An antibody Fv against a DUF2141 domain protein

The starting design was an antibody Fv modelled against the strands and loops of a DUF2141 domain-containing protein from Cyanophyceae. All structures and binding changes here were computed predictions, not measurements.

Target sequence: MGLRLRTLLLATFTTLAFACDAKAQFNGNLIVDVNGLKDRNGLLCIKIFNGSQGFPNSNDRALKRDCVKITEEPMRFVYKGLTAGNYAVAVFHDSNGDRTLNRNSAGMPTEGYGFSRNPVVKTSAPKYGEAVFLLAGANTRTVIQMKYGN

Starting design: VH: QVQLQQSGPRLVRPSQTLSLTCAISGDSIKSKGVIWSWIRQSPSRGLEWLGRTVYLKQWQNDYAVSVKSRITVNPDTSRNQFTLQLNSVTPEDTALYYCARTSARKDGSLYDVFDYWGQGTLVTVSS VL: QSALTQPASVSGSPGQSITISCTGTSSDIGDDIFVNWYQQHPDKAPKVLLYEDSKRPSGVSSRFSGSKSGNTASLTISGLQAEDQADYHCSSVPGPEDWVFGGGTKLTVL

Binder residues carry H: or L: for the heavy or light chain, and target residues have no prefix. Numbering is sequential along each chain.

CDR-H3 lay against Phe26 and the target loop from Ala136 to Ala138, and formed backbone hydrogen bonds with Asn27. CDR-H1 shared that patch, while CDR-H2 reached Ala84, Asn86 and Leu134. The light chain met Arg141 and made salt bridges to Arg76 and Arg117. Each mutant was built on the best design so far, called the parent sequence.

With tyrosine in place of H:Gln60, the predicted strength of binding shrank. The CDR-H2 glutamine had hydrogen bonded to Asn86 and rested against Leu134. The mutant could not be placed reliably, but a rigid ring may have been unable to reproduce the amide's bond.

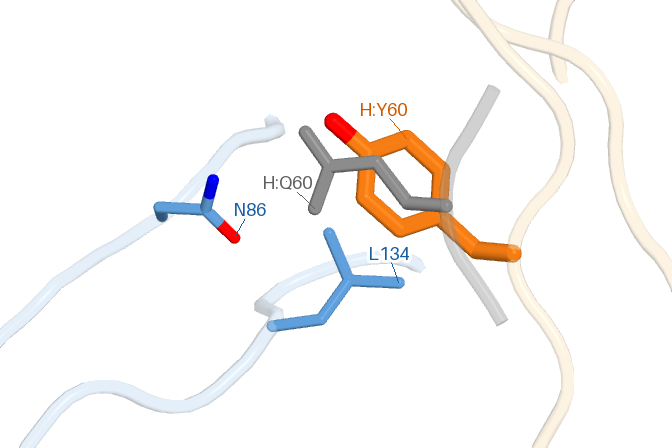
Tyrosine (new, orange) in place of H:Gln60 (old, gray), with target residues Asn86 and Leu134 in blue. In every panel, a dashed line is a polar contact in that particular model; the text counts only contacts that most of the models share.

For the mutant with serine in place of H:Arg52, modelled binding deteriorated sharply. This CDR-H2 arginine had only grazed Leu134 and Ala136, and the mutant gave no trustworthy pose, so the contacts did not explain so large a loss.

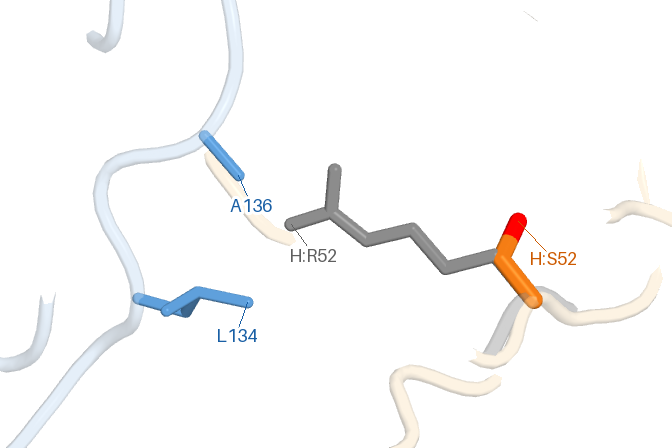
Serine in place of H:Arg52, overlaid on the parent pose beside Leu134 and Ala136.

Tyrosine in place of H:Arg52 was assessed, and the verdict was a predicted loss. Its placement was uncertain. The penalty was milder than with serine, perhaps because tyrosine retained some of the arginine's bulk near Leu134 and Ala136.

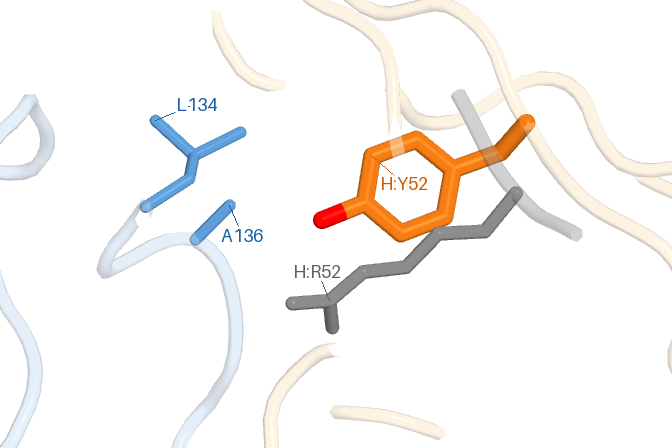
Tyrosine in place of H:Arg52, with Leu134 and Ala136.

Judged against the parent sequence, methionine in place of H:Ala104 diminished predicted binding. This CDR-H3 alanine had sat against Phe26. The mutant's pose was unresolved, but a space suited to a methyl group may have been too tight for methionine.

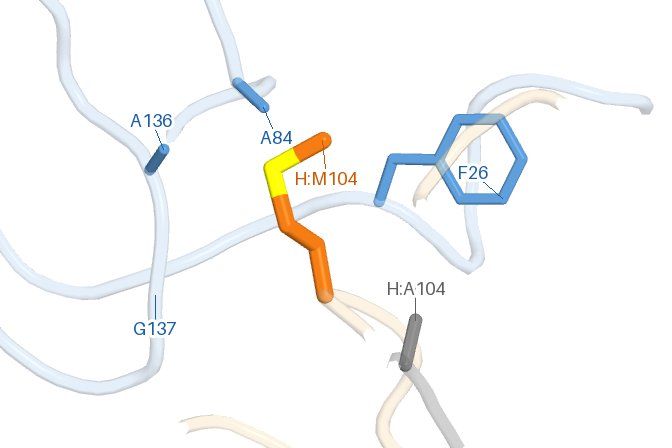
Methionine in place of H:Ala104, with Phe26, Ala84, Ala136 and Gly137.

With tyrosine in place of H:Gly33 and serine in place of H:Leu56, computed binding strength fell steeply. The CDR-H1 glycine had brushed Phe26, and the CDR-H2 leucine had leaned on Ala84. Crowding at the first site or lost hydrophobic contact at the second was plausible, but no dependable pose emerged and neither mutation was tested alone.

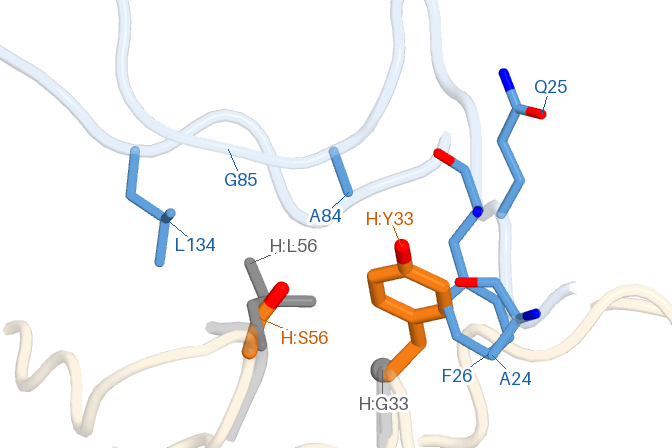
Tyrosine in place of H:Gly33 and serine in place of H:Leu56, overlaid on the parent pose near Phe26 and Ala84.

For valine in place of H:Ile35 together with glutamate in place of H:Asp112, expected binding deteriorated greatly. The CDR-H1 isoleucine had touched Ala136, while the CDR-H3 aspartate had fitted against Gly137 and Ala138 and hydrogen bonded to the latter's backbone. Both mutations preserved chemical character, suggesting that side chain length mattered, though the new geometry was uncertain and either could have been responsible.

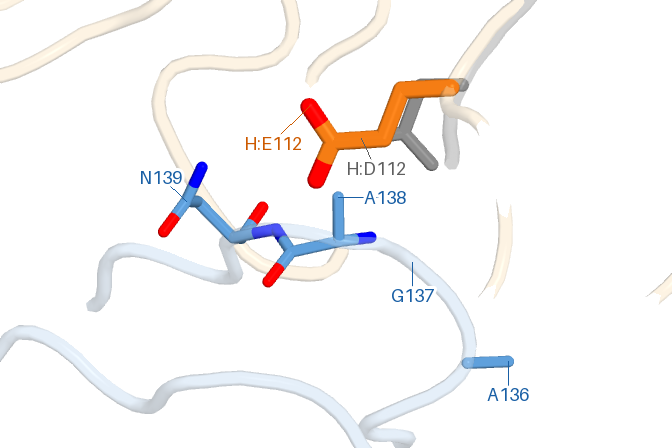
Glutamate in place of H:Asp112, overlaid on the parent pose beside Ala136 to Asn139.

The verdict on asparagine in place of H:Arg52 was a large predicted loss. No reliable arrangement replaced the arginine's faint contacts with Leu134 and Ala136. As with serine, a short polar side chain seemed a poorer substitute than bulky tyrosine.

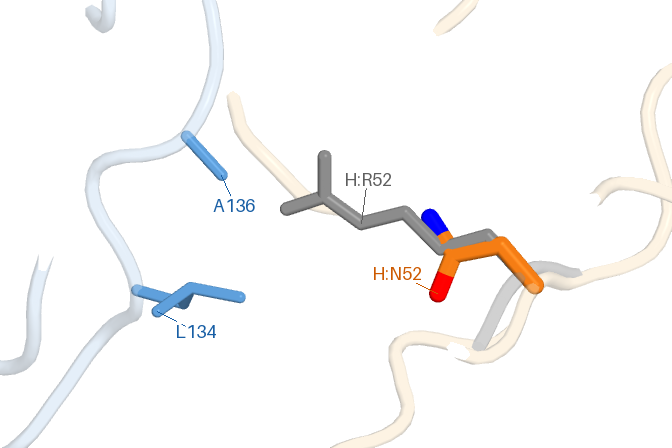
Asparagine in place of H:Arg52, overlaid on the parent pose beside Leu134 and Ala136.

Compared with the parent sequence, phenylalanine in place of H:Ala104 gave much weaker modelled binding. Its pose was unclear, but a heavier penalty than methionine's fitted the idea of limited room beside Phe26.

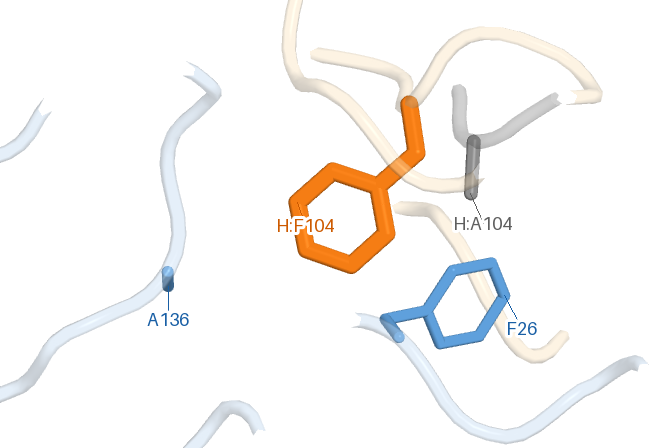
Phenylalanine in place of H:Ala104, with Phe26 and Ala136.

With glycine in place of L:Phe34 and alanine in place of L:Pro94, predicted binding strength grew. In CDR-L1, the phenylalanine had skimmed Ala138 and Asn139, and glycine skimmed only Asn139. In CDR-L3, alanine kept the proline's backbone hydrogen bond with Arg141. The loops may have settled more easily, but the contacts did not explain the gain, and neither mutation could be credited alone. Both entered the parent sequence.

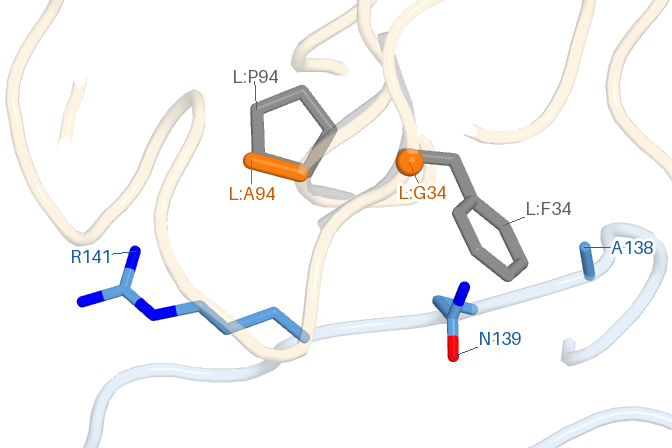
Glycine in place of L:Phe34 and alanine in place of L:Pro94, with Ala138, Asn139 and Arg141.

For leucine in place of H:Gly108, computed binding worsened severely. The CDR-H3 glycine had made a backbone-to-backbone hydrogen bond with Asn27. The mutant could not be positioned with confidence, but glycine allows backbone angles that other residues resist, and this bond may have depended on them.

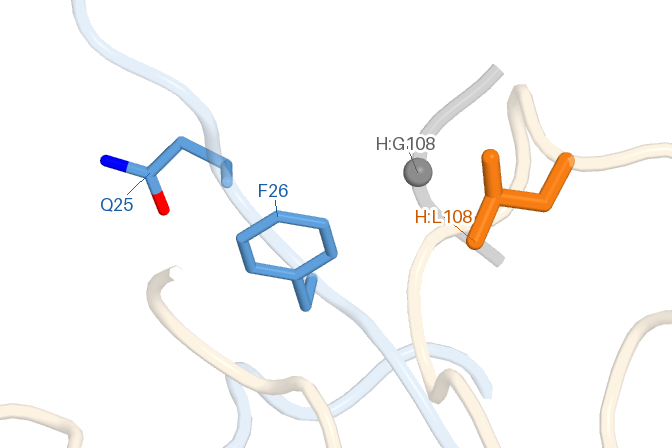
Leucine in place of H:Gly108, overlaid on the parent pose beside Gln25 and Phe26.

Histidine in place of H:Gly108 was assessed with phenylalanine in place of L:Asp32, and the verdict was a heavy predicted loss. The pair removed both the glycine bonded to Asn27 and a CDR-L1 aspartate that had touched Ile31 and formed a salt bridge with Arg76. Phenylalanine cannot supply that charge, but the pose was uncertain and the two effects were inseparable.

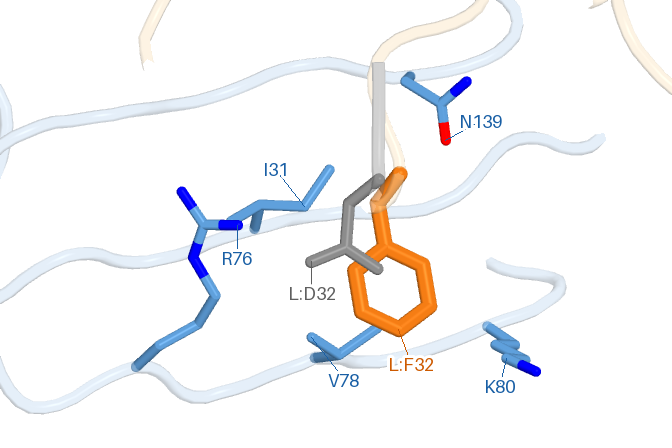
Phenylalanine in place of L:Asp32, with Ile31, Arg76 and Val78.

Relative to the parent sequence, isoleucine in place of H:Gly108 greatly diminished expected binding. Again no credible pose emerged. Like leucine, it may have crowded or strained the loop where it met Asn27.

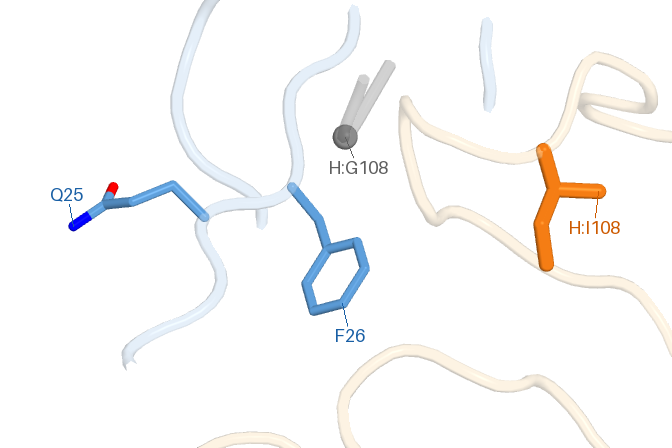
Isoleucine in place of H:Gly108, overlaid on the parent pose beside Gln25 and Phe26.

With isoleucine in place of H:Asp112, modelled binding strength dropped sharply. The aspartate's contacts with Gly137 and Ala138 vanished, and isoleucine met Ala84 in a shifted pose. H:Arg52 gained contact with Leu134 and H:Asp62 paired with Arg117, but H:Lys32 left Phe26, H:Leu56 left Ala84, and H:Gln60 lost its bond to Asn86. The aspartate's hydrogen bond had probably helped hold the binder in register.

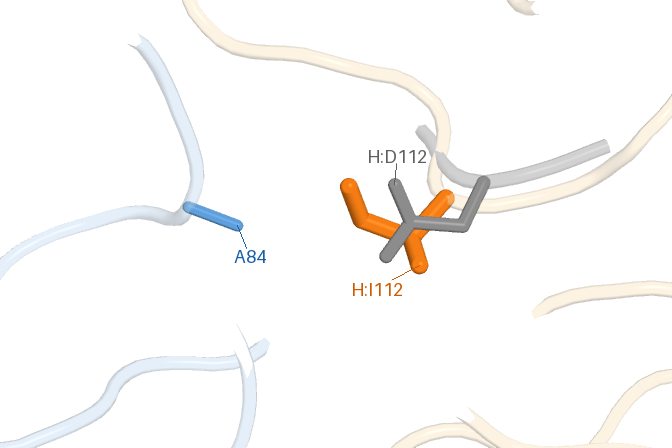
Isoleucine in place of H:Asp112 beside Ala84, with the parent overlaid on the new pose.

For threonine in place of H:Tyr111, predicted binding improved. The CDR-H3 tyrosine had scarcely reached Ala138, whereas threonine lightly touched both Gly137 and Ala138, and H:Leu56 gained contact with Leu134. Removing a little-used ring may have let the heavy chain sit closer. The mutation was carried forward.

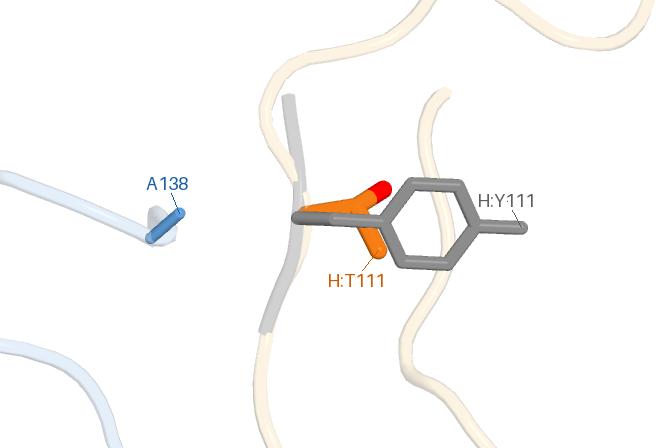
Threonine in place of H:Tyr111, with Ala138.

The verdict on tyrosine in place of H:Asp112 was a large computed loss. In this parent, the aspartate had nestled against Gly137 and Ala138 and bonded to the backbones of Ala138 and Asn139. The mutant's pose was doubtful, but a large ring probably could not mimic that compact carboxylate.

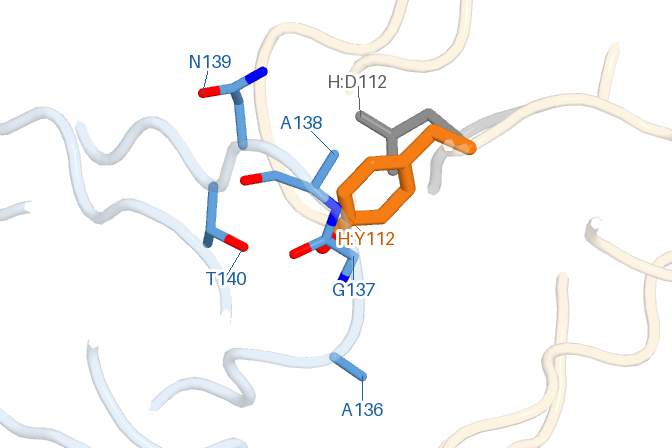
Tyrosine in place of H:Asp112, overlaid on the parent pose beside Ala136 to Thr140.

Judged against the parent sequence, phenylalanine in place of H:Leu110 improved modelled binding. This CDR-H3 position kept its contacts with Phe26, Ala136 and Gly137 and its backbone bond with Asn27, though it no longer packed against Asn27. H:Arg52 now rested on Ala136 and bonded to its backbone, the backbone of L:Ser27 bonded to Arg76, and H:Leu56 lost Leu134. A flat ring may have suited this nonpolar patch better. The mutation was kept.

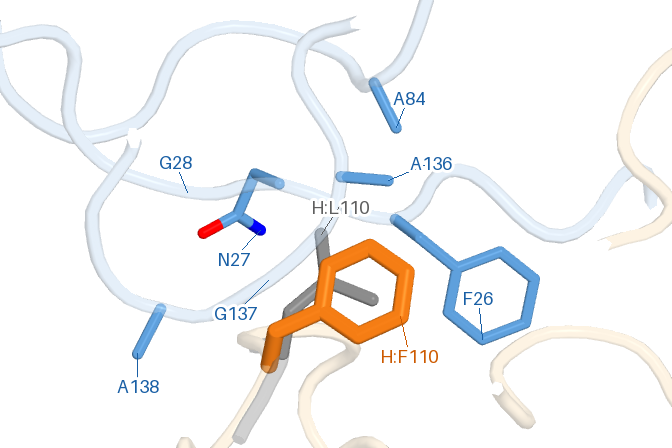
Phenylalanine in place of H:Leu110, with Phe26, Asn27, Ala136 and Gly137.

With aspartate in place of H:Ile35, predicted binding strength shrank drastically. Isoleucine had covered Ala136, but aspartate found no lasting partner. The pose moved, separating H:Arg52 from Ala136 and H:Leu56 from Ala84, and breaking the bond between H:Gln60 and Asn86. Burying a charge beside a methyl group was probably too costly.

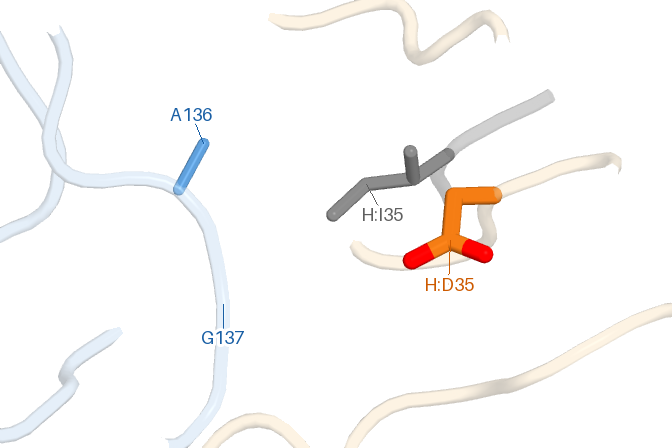
Aspartate in place of H:Ile35, with Ala136 and Gly137.

The best design combined glycine in place of L:Phe34, alanine in place of L:Pro94, threonine in place of H:Tyr111 and phenylalanine in place of H:Leu110. It was predicted to bind far better than the start, with a confidently modelled interface.

Final design: VH: QVQLQQSGPRLVRPSQTLSLTCAISGDSIKSKGVIWSWIRQSPSRGLEWLGRTVYLKQWQNDYAVSVKSRITVNPDTSRNQFTLQLNSVTPEDTALYYCARTSARKDGSFTDVFDYWGQGTLVTVSS VL: QSALTQPASVSGSPGQSITISCTGTSSDIGDDIGVNWYQQHPDKAPKVLLYEDSKRPSGVSSRFSGSKSGNTASLTISGLQAEDQADYHCSSVAGPEDWVFGGGTKLTVL

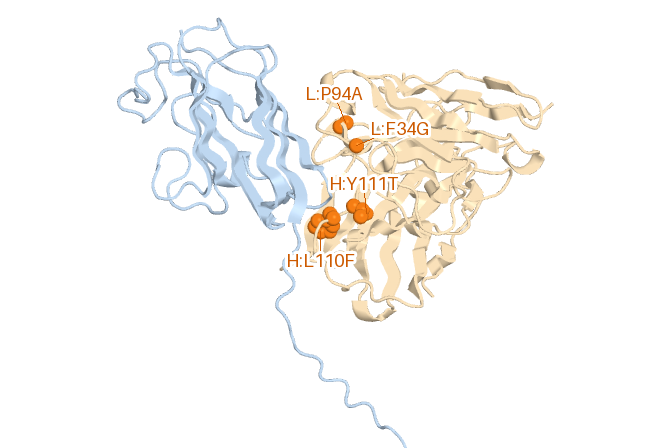
The final complex, with the target in pale blue, the binder in pale orange and the mutated side chains as orange spheres.

The predictions favored a close fit around Phe26 and the loop from Ala136 to Ala138: aromatic H:Phe110, hydrophobic H:Ile35 and small H:Ala104, with H:Gly108, short acidic H:Asp112 and long H:Arg52 bonding to the target's backbone. H:Gln60 supplied an amide for Asn86. In the final model, acidic L:Asp28, L:Asp32 and L:Glu97 paired with Arg141, Arg76 and Arg117 respectively, though none was tested alone.

They also favored smaller residues where rings had made little contact, as with H:Thr111 and, in combination with L:Ala94, L:Gly34. They disfavored added bulk at H:Ala104 or H:Gly108, a negative charge at H:Ile35, tyrosine at H:Gln60, and every replacement tried for H:Arg52 or H:Asp112.